# Reading an antibody interface, edit by edit

The target is a DUF2019 domain-containing protein from Colwelliaceae.

Target sequence: MDDFIELADLHTATDYADKNSVKNANVVADKMSEIVNSLNSSTEVEKYLSLLTHPNAGSWVAFLLADLSTISKKQKDLCIKKVKSIADGDDVNSFGAQMWLSERGF

Starting antibody Fv, numbered sequentially along each chain: VH: EVQLVESGGGLVQPGGSLRLSCAASGFTLSKQLIHWVRQAPGKGLEWVAEFLSNLGRIYYADSVKGRFTISADTSKNTAYLQMNSLRAEDTAVYYCAREKKSYYYFVYEHIFEYWGQGTLVTVSS VL: DIQMTQSPSSLSASVGDRVTITCRASQSINYYVAWYQQKPGKAPKLLIYSNFNLQSGVPSRFSGSRSGTDFTLTISSLQPEDFATYYCQQASRRPATFGQGTKVEIK

Here is the predicted structure of the unmutated complex.
């Protein structure tokens, strides 16, 4: 779980003027996805849901956990609520959240 | 193949109304962010409006707010731009455009990957 | 709104020349800029996105770069088919805003 937070912090530190930094941001995003896709129990998923309020990791947790085939309806609803909150704001991620919801019919 | 086809342009007097259509093929319009972008003769590009049908989210440029209305008919896979109270400064080629898909997860850009051919609106006495 | 100030407004160059077009954002917070090519009577065509990524089918002589709030489109060896007007566009904030355009004429 500390590895996930470190990856989210690294992604936040992307230098968009540096081509290699942007490439590394994509690698970091894929690593976060791999960690979430390795979760195989409701207990592990619940542990990661505690990060929904984390400043850098919260959006990643919401987007990635919501797509897990093993997530419960109640857990998924928490993730979708977070994504809707991001979509309604003026965050740098608000447009991506809007598109993510549209693609999934929310 | 993704295509966008605009229609409904023409000559109209100031204060008049006109409705533009954007017929989409090769994708489901209601799941994509659709834009209208205009270009006055000999001038640059100006964003006009966007519509995300599934969320009912609509945004207008200040220059057209209150006069233009964007909508869609999902059964026809078509977006519309209703233009009312037209002014001479609304004279332009009007393009509809679809955004490029998100690059990685929720990291997204406002990028116009697909454009129609445009339809000319002339507002003149 | 983020203003995009593009320079030069026009230029003339010979086939084979290196051409540089600059776009400056009014605020330092833009993540991404896109570049479009537009030929007379045609819709704009996306060339570059995410500051430096080539759109599919765009020749490798086109490149994009960024330094702070200054964004640059470079054509390394100008070809006759590159006669067009070029627009930058900030891609990170609503509303989308475009530079005024740069007309490139081939001599």
């Amino acid at each position: 779980m500390d590895d996930f937070i470190e990856l989210a912090d690294l992604h936040t530190a992307t230098d968009y003027a540096d081509k290699n930094s942007v490439k590394n941001a994509n690698v970091v995003a894929d690593k976060m996805s791999e960690i979430v896709n390795s979760l195989n129990s409701s207990t592990e998923v619940e542990k990661y849901l505690s990060l929904l309020t984390h400043p850098n990791a919260g959006s990643w947790v919401a987007f990635l956990l919501a797509d897990l085939s093993t997530i419960s309806k109640k857990q998924k609803d928490l993730c979708i609520k977070k994504v809707k909150s991001i979509a309604d704001g003026d965050d740098v991620n608000s447009f991506g959240a809007q598109m993510w919801l549209s693609e999934r019919g929310f | 193949e993704v295509q966008l086809v605009e229609s409904g342009g023409g000559l109209v007097q100031p204060g008049g109304s006109l409705r533009l259509s954007c017929a989409a093929s090769g994708f489901t319009l209601s799941k994509q962010l659709i834009h209208w972008v205009r270009q006055a003769p000999g001038k640059g590009l100006e964003w006009v409006a966007e519509f995300l049908s599934n969320l009912g989210r609509i945004y207008y440029a200040d220059s057209v707010k209150g006069r233009f209305t964007i909508s869609a008919d999902t059964s026809k896979n078509t977006a519309y731009l209703q233009m009312n109270s037209l002014r001479a400064e609304d004279t332009a080629v009007y393009y509809c455009a679809r955004e490029k898909k998100s690059y990685y997860y929720f990291v997204y850009e406002h990028i116009f990957e697909y454009w129609g051919q445009g339809t000319l609106v002339t507002v003149s006495s | 709104d983020i203003q995009m100030t593009q320079s030069p407004s026009s230029l003339s160059a010979s086939v084979g020349d290196r051409v540089t077009i600059t776009c400056r954002a009014s605020q330092s917070i833009n993540y991404y800029v896109a570049w479009y090519q537009q030929k007379p009577g045609k819709a704009p065509k996306l060339l570059i996105y995410s500051n430096f990524n080539l759109q599919s089918g765009v020749p490798s002589r086109f490149s994009g770069s960024r330094s702070g709030t200054d964004f640059t489109l470079t054509i390394s060896s100008l070809q006759p088919e590159d006669f067009a007007t070029y627009y930058c566009q900030q891609a990170s904030r609503r509303p989308a805003t475009f530079g005024q355009g740069t007309k490139v004429e081939i001599k």

Every structure and every verdict on binding here comes from prediction, not measurement.

## 1. Heavy H110R

Heavy H110, in CDR-H3, rests against target F95, and the edit makes it arginine. The calculation favors this design, which becomes the incumbent. Arginine keeps the F95 packing and adds a hydrogen bond to target Q98, while heavy Y103 gains one to target E103. A long side chain with a polar tip probably suits this spot because it can lie along the ring and still reach the glutamine.

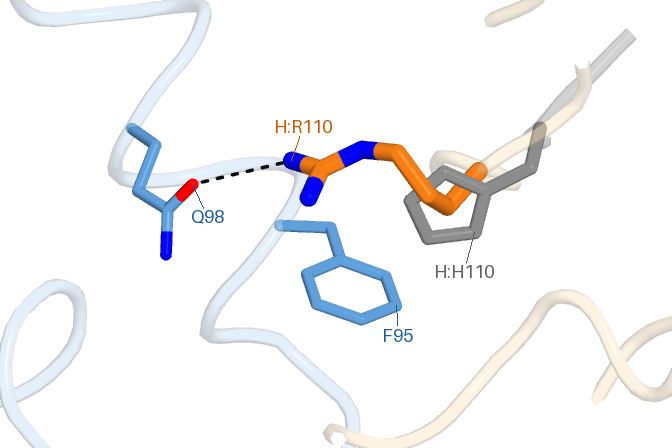
Heavy H110R beside target F95 and Q98, with the old side chain gray, the new one orange and target residues blue. Only one of the repeated predictions is pictured each time, with dashes for its possible hydrogen bonds; a bond that most other predictions lack is treated as absent in the text.

## 2. Heavy Y108L

Leucine replaces heavy Y108, a CDR-H3 residue covering target F95, G96 and M99. The design is strongly disfavored, and the incumbent stays. The variant cannot be placed on the target reliably, so any explanation is tentative. Glycine leaves a flat patch on a helix, which a ring may cover better than a branched side chain.

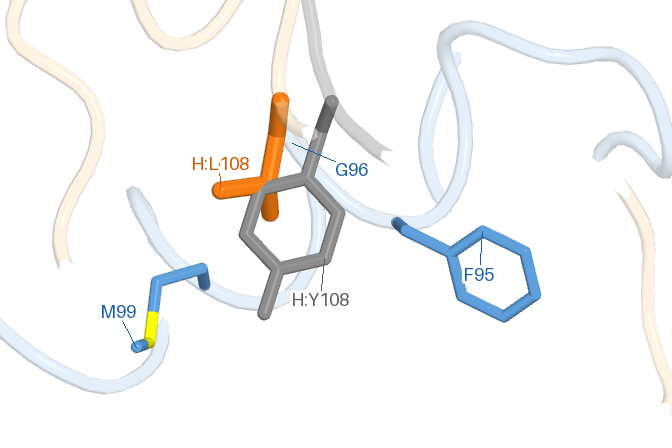
Heavy Y108L with target F95, G96 and M99.

## 3. Heavy R110W

Heavy R110, which touches target F95 and hydrogen-bonds to Q98, becomes tryptophan. The calculation disfavors the edit. The indole still meets F95, but the Q98 bond is gone, and heavy L33 gains contact with target F95 as light R94 loses it. Histidine, arginine and tryptophan all pack here, so arginine's advantage likely lies in its polar reach.

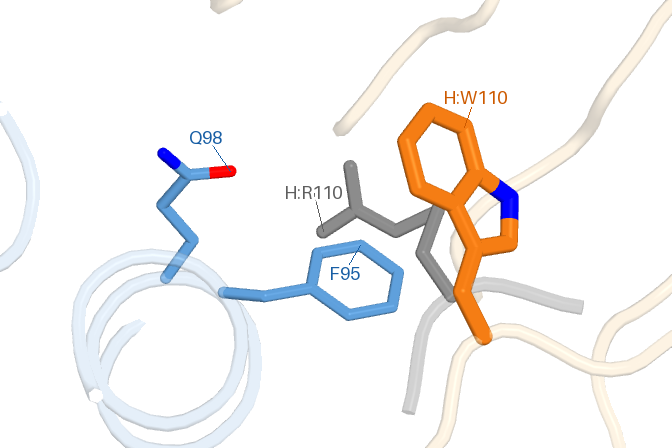
Heavy R110W with target F95 and Q98.

## 4. Heavy K31R and Y59K

Heavy K31 in CDR-H1 only grazes target S102, while heavy Y59 in CDR-H2 hydrogen-bonds to target D88. They become arginine and lysine, respectively. The pair is disfavored and dropped. Arginine bonds to the backbone of target S102 and E103, but lysine hardly reaches D88. That loss may outweigh the gain, though the two edits cannot be judged separately.

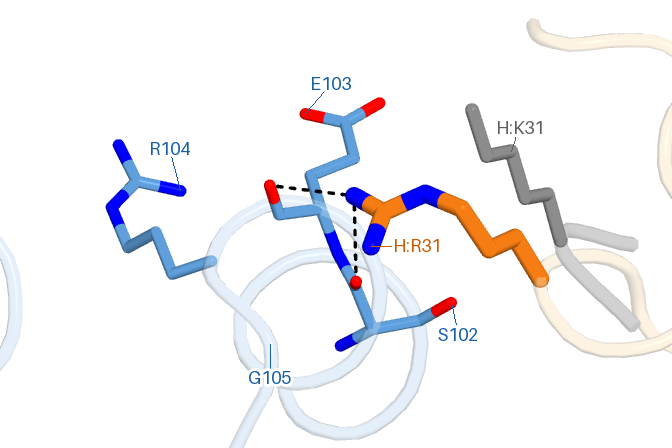
Heavy K31R with target S102, E103, R104 and G105.

## 5. Light N51Q

Light N51, in CDR-L2, hydrogen-bonds to the backbone of target Y16. Glutamine offers the same amide on a longer stem. The calculation disfavors it. The new residue finds no lasting partner, light Y32 moves from target Y16 to V92, and heavy Y104 loses its bond to target D30. A backbone partner has little freedom to adjust, so the extra carbon probably spoils the geometry.

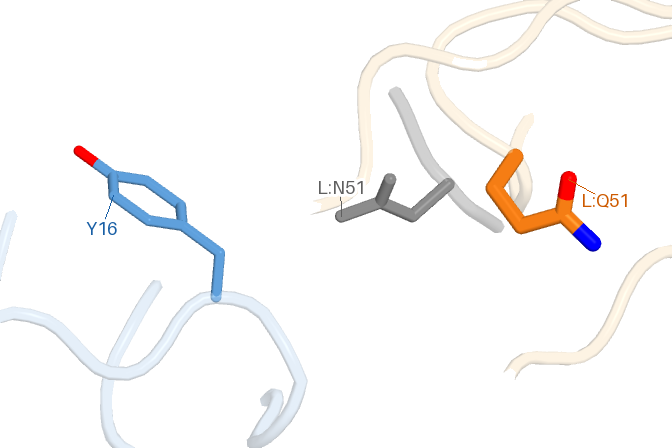
Light N51Q with target Y16.

## 6. Light N30Y

In CDR-L1, light N30 lies against target V92 and is changed to tyrosine. This design is favored and takes over as the incumbent. Tyrosine keeps V92, extends onto target T12 and Y16, and hydrogen-bonds to the T12 backbone. The ring and hydroxyl seem to use surface beyond asparagine's reach, outweighing a lost contact between heavy L55 and target L101.

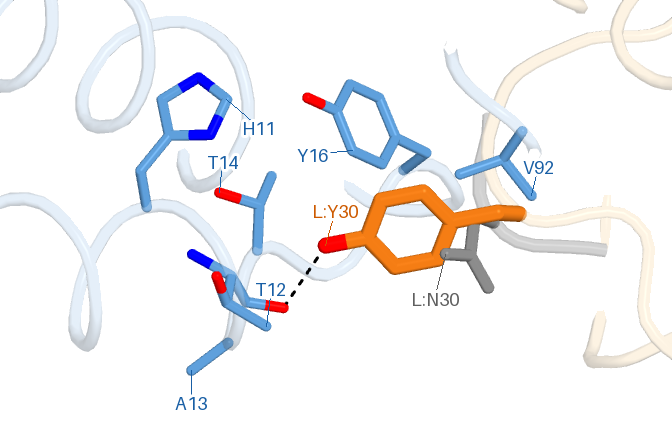
Light N30Y with target T12, Y16, V92 and nearby residues.

## 7. Heavy K101R

Heavy K101 in CDR-H3, which just brushes target E103, becomes arginine. The calculation strongly disfavors the design. Arginine does form a salt bridge with E103, but hydrogen bonds vanish between heavy E50 and target Q98 and between heavy Y59 and target D88. These contacts do not clearly explain so large a drop, and they show that a new salt bridge is no guarantee of better predicted binding.

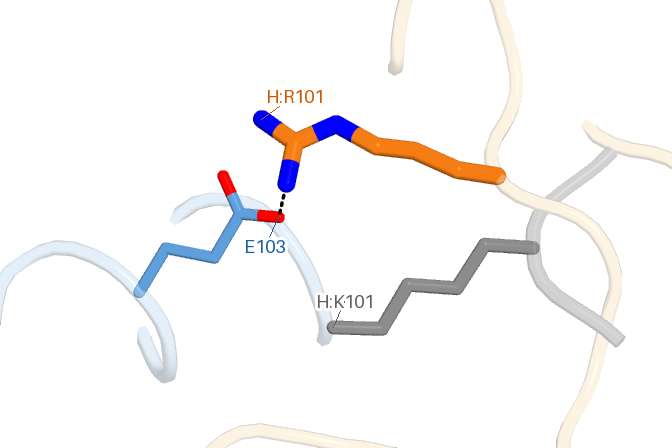
Heavy K101R with target E103.

## 8. Heavy V107M

Methionine replaces heavy V107, a CDR-H3 residue in faint contact with target H11 and Y16. The result is disfavored. Methionine settles against H11, but heavy E50 and R110 lose their bonds to target Q98, and heavy Y59 its bond to target D88. Fitting the longer side chain may nudge the loop and its neighbors out of position.

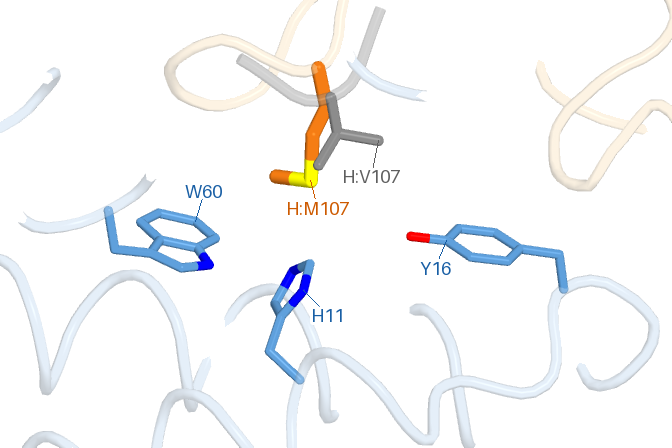
Heavy V107M with target H11, Y16 and W60.

## 9. Heavy R57D and Y104L

Heavy R57 in CDR-H2, salt-bridged to target D88, becomes aspartate. Heavy Y104 in CDR-H3, which lies across target N26, A29 and D30 and hydrogen-bonds to D30, becomes leucine. Together they are strongly disfavored. The antibody shifts on the target, leucine retains only N26, and aspartate merely skims target S102 and F106. Repulsion from D88 and reduced helix coverage are both plausible causes.

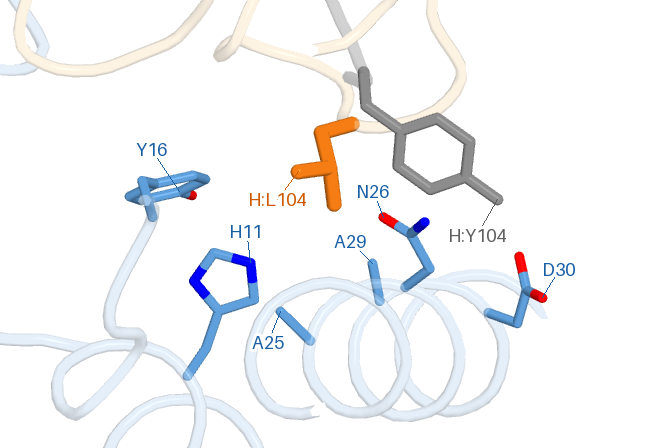
Heavy Y104L with target N26, A29, D30 and nearby residues.

## 10. Heavy L52W

Heavy L52, in CDR-H2, sits against target S102 and is enlarged to tryptophan. The calculation is essentially indifferent, so the incumbent keeps leucine. The indole spreads over target Q98, M99 and S102, while heavy E50 loses its bond to target Q98. The gain and the loss may roughly cancel.

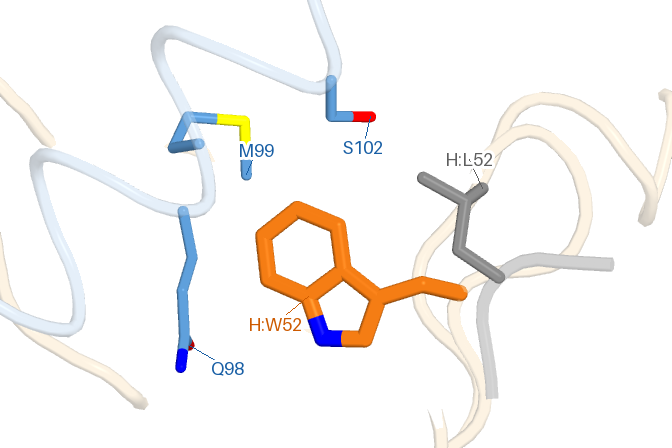
Heavy L52W with target Q98, M99 and S102.

## 11. Heavy L52Y

The same heavy L52, next to target S102, now becomes tyrosine. This design is strongly disfavored, and the prediction yields no trustworthy arrangement of the complex. There are thus no contacts to explain the result. Bulk alone is an unlikely cause, since the larger tryptophan is tolerated.

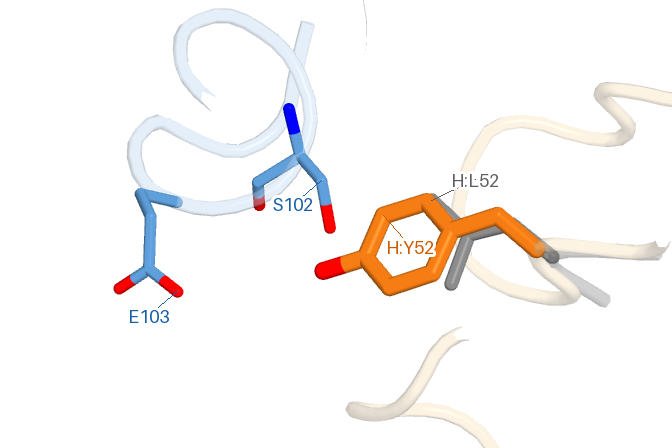
Heavy L52Y, laid onto the earlier design's pose, with target S102 and E103.

## 12. Heavy Y104N and Y108F

Heavy Y104, on target N26, A29 and D30, becomes asparagine, and heavy Y108, on target F95, G96 and M99, becomes phenylalanine. The calculation disfavors the pair by a wide margin. Phenylalanine preserves the packing and makes a backbone hydrogen bond with target V92. Asparagine has no stable contact, and heavy Y105 loses its packing against target D30. Withdrawal from that helix may contribute, but the missing hydroxyl at heavy position 108 could matter too.

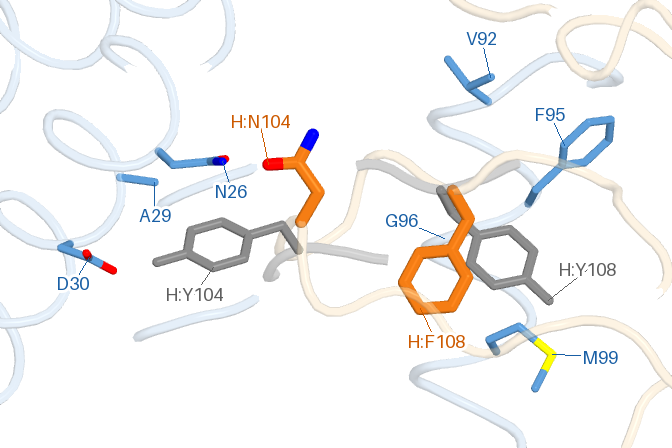
Heavy Y104N and Y108F with target N26, A29, D30, V92, F95, G96 and M99.

## 13. Heavy R57K

Lysine replaces heavy R57, the salt-bridge partner of target D88. The design is neither favored nor disfavored, and arginine stays. Lysine keeps the bridge, suggesting that either positive group serves in this setting. Added contacts, including heavy L33 with target M99, bring no clear benefit.

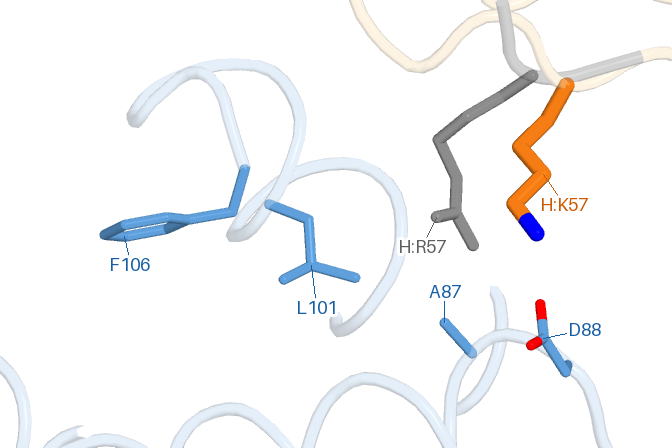
Heavy R57K with target A87, D88, L101 and F106.

## 14. Heavy Y105M and Y108H

Heavy Y105 in CDR-H3 touches target A29, D30, S33, W60 and L64 and hydrogen-bonds to D30. It becomes methionine, while heavy Y108, over target F95, G96 and M99, becomes histidine. The calculation disfavors this design. Histidine holds the same patch and makes a backbone bond with target V92, but methionine meets only target W100. Losing the broad reach of heavy Y105 is a likely cost, though neither edit is tested alone.

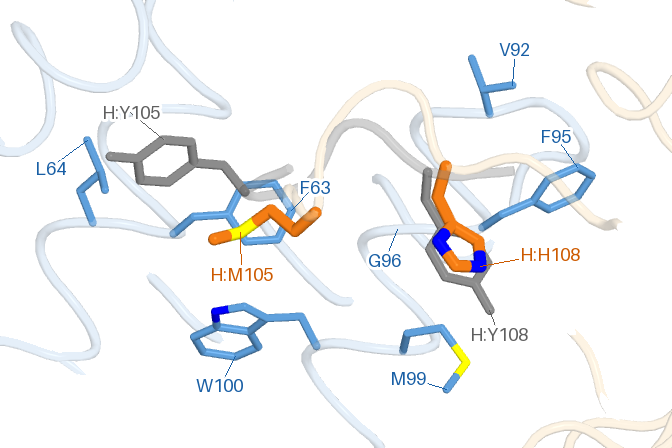
Heavy Y105M and Y108H with target F63, L64, V92, F95, G96, M99 and W100.

## 15. Heavy Y104S and F106H

Heavy Y104, on target N26, A29 and D30, becomes serine. Its CDR-H3 neighbor heavy F106, nestled among target S59, W60, F63 and N93, becomes histidine. The pair is favored, and both edits enter the incumbent.

Histidine stays against target S59 and W60 and adds a hydrogen bond to S59, while serine only grazes W60. Heavy L52, N54 and L55 gain contacts along target Q98 to S102, although heavy E50 and Y59 lose their bonds. A polar ring may suit a site that mixes serine with aromatics, and the small neighbor may let the loop resettle. The credit belongs to the pair.

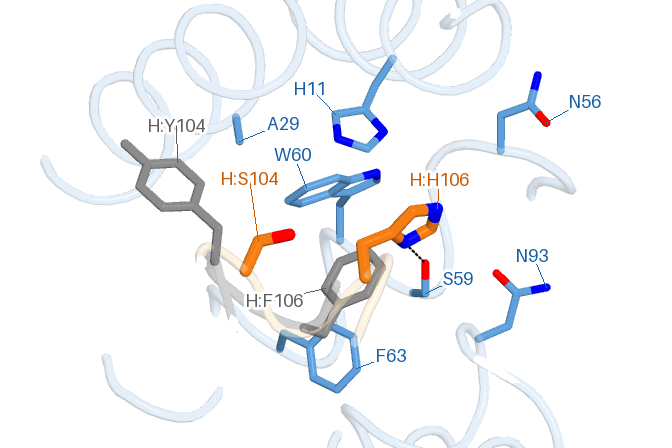
Heavy Y104S and F106H with target A29, S59, W60, F63 and N93.

## 16. Heavy L55F and Y59W

In CDR-H2, heavy L55 lies on target Q98, L101 and S102, and heavy Y59 now only skirts target D90 and Q98. They become phenylalanine and tryptophan, respectively. The calculation disfavors the combination. Both rings meet Q98, and phenylalanine trades target S102 for A87. However, heavy V107 and Y108 lose contacts with target V92, and heavy R110 loses its bond to target Q98. Extra bulk in CDR-H2 may unseat CDR-H3.

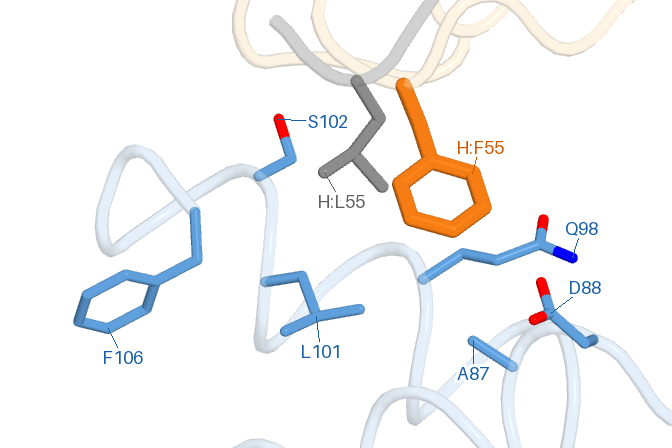
Heavy L55F with target A87, Q98, L101 and S102.

## 17. Heavy R57K

In the present incumbent, heavy R57 bridges to target D88, touches A87 and hydrogen-bonds to the A87 backbone. It is again changed to lysine. This time the calculation favors the edit, and it is carried forward. Lysine itself has no persistent contact, but heavy N54 reaches target G105, heavy S104 settles on target W60, and light Y30 bonds to the target T14 backbone. Releasing the arginine may let the antibody seat better elsewhere. Comparison with design 13 shows that an edit's effect depends on its background.

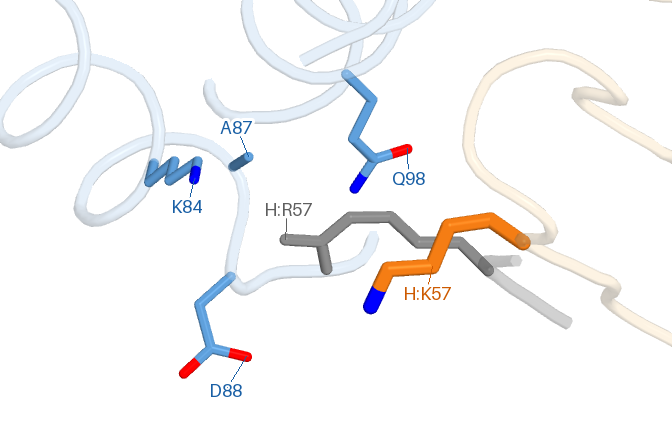
Heavy R57K with target K84, A87, D88 and Q98.

## 18. Heavy Y103F

Heavy Y103, in CDR-H3, now lies against target N26 and D30 and hydrogen-bonds to D30. Phenylalanine removes only its hydroxyl. The design is strongly disfavored. The ring no longer holds onto the target, and heavy N54, S104 and V107 lose packing too. The hydroxyl probably anchors the loop to D30, a role once filled by heavy Y104 and Y105.

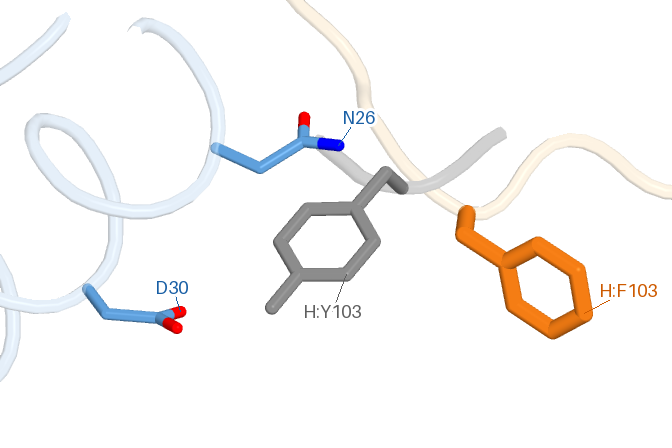
Heavy Y103F with target N26 and D30.

## What this target wants from a binder

The best overall is design 17, which the calculation strongly favors over the start and models with a confident interface. It carries heavy R57K, Y104S, F106H and H110R, plus light N30Y.

Final sequence: VH: EVQLVESGGGLVQPGGSLRLSCAASGFTLSKQLIHWVRQAPGKGLEWVAEFLSNLGKIYYADSVKGRFTISADTSKNTAYLQMNSLRAEDTAVYYCAREKKSYSYHVYERIFEYWGQGTLVTVSS VL: DIQMTQSPSSLSASVGDRVTITCRASQSIYYYVAWYQQKPGKAPKLLIYSNFNLQSGVPSRFSGSRSGTDFTLTISSLQPEDFATYYCQQASRRPATFGQGTKVEIK

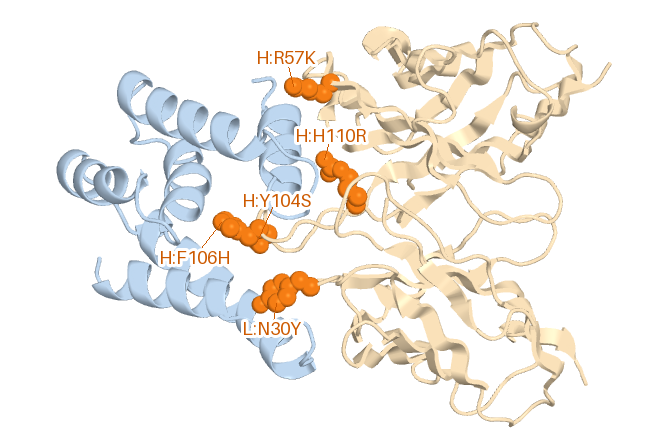
The whole final complex, with the target pale blue, the binder pale orange and side chains that differ from the start as orange spheres.

The predictions favor an interface centered on CDR-H3. They prefer tyrosine at heavy 108, over target F95, G96 and M99, and arginine at heavy 110, spanning target F95 and Q98. Heavy Y103 supplies a hydroxyl for target D30, and heavy Y105 ends up with its ring among target F63, G96 and W100. Histidine at heavy 106, bonding to target S59 and W60, is favored together with serine at heavy 104.

On the light chain, the favored design gathers Y30, Y31 and Y32 around target Y16, whose backbone is held by the short amide of light N51. Light R94 adds a salt bridge to target D90. In CDR-H2, leucines at heavy 52 and 55 suffice, and lysine is preferred at heavy 57 only after the paired CDR-H3 edits.

The predictions argue against leucine at heavy 108, phenylalanine at heavy 103, tryptophan at heavy 110 and tyrosine at heavy 52. They also disfavor the longer side chains tried at light 51 and heavy 101 and 107, and enlarging heavy 55 and 59 together. A new local contact tends to help predicted binding only when the rest of the interface can accommodate it.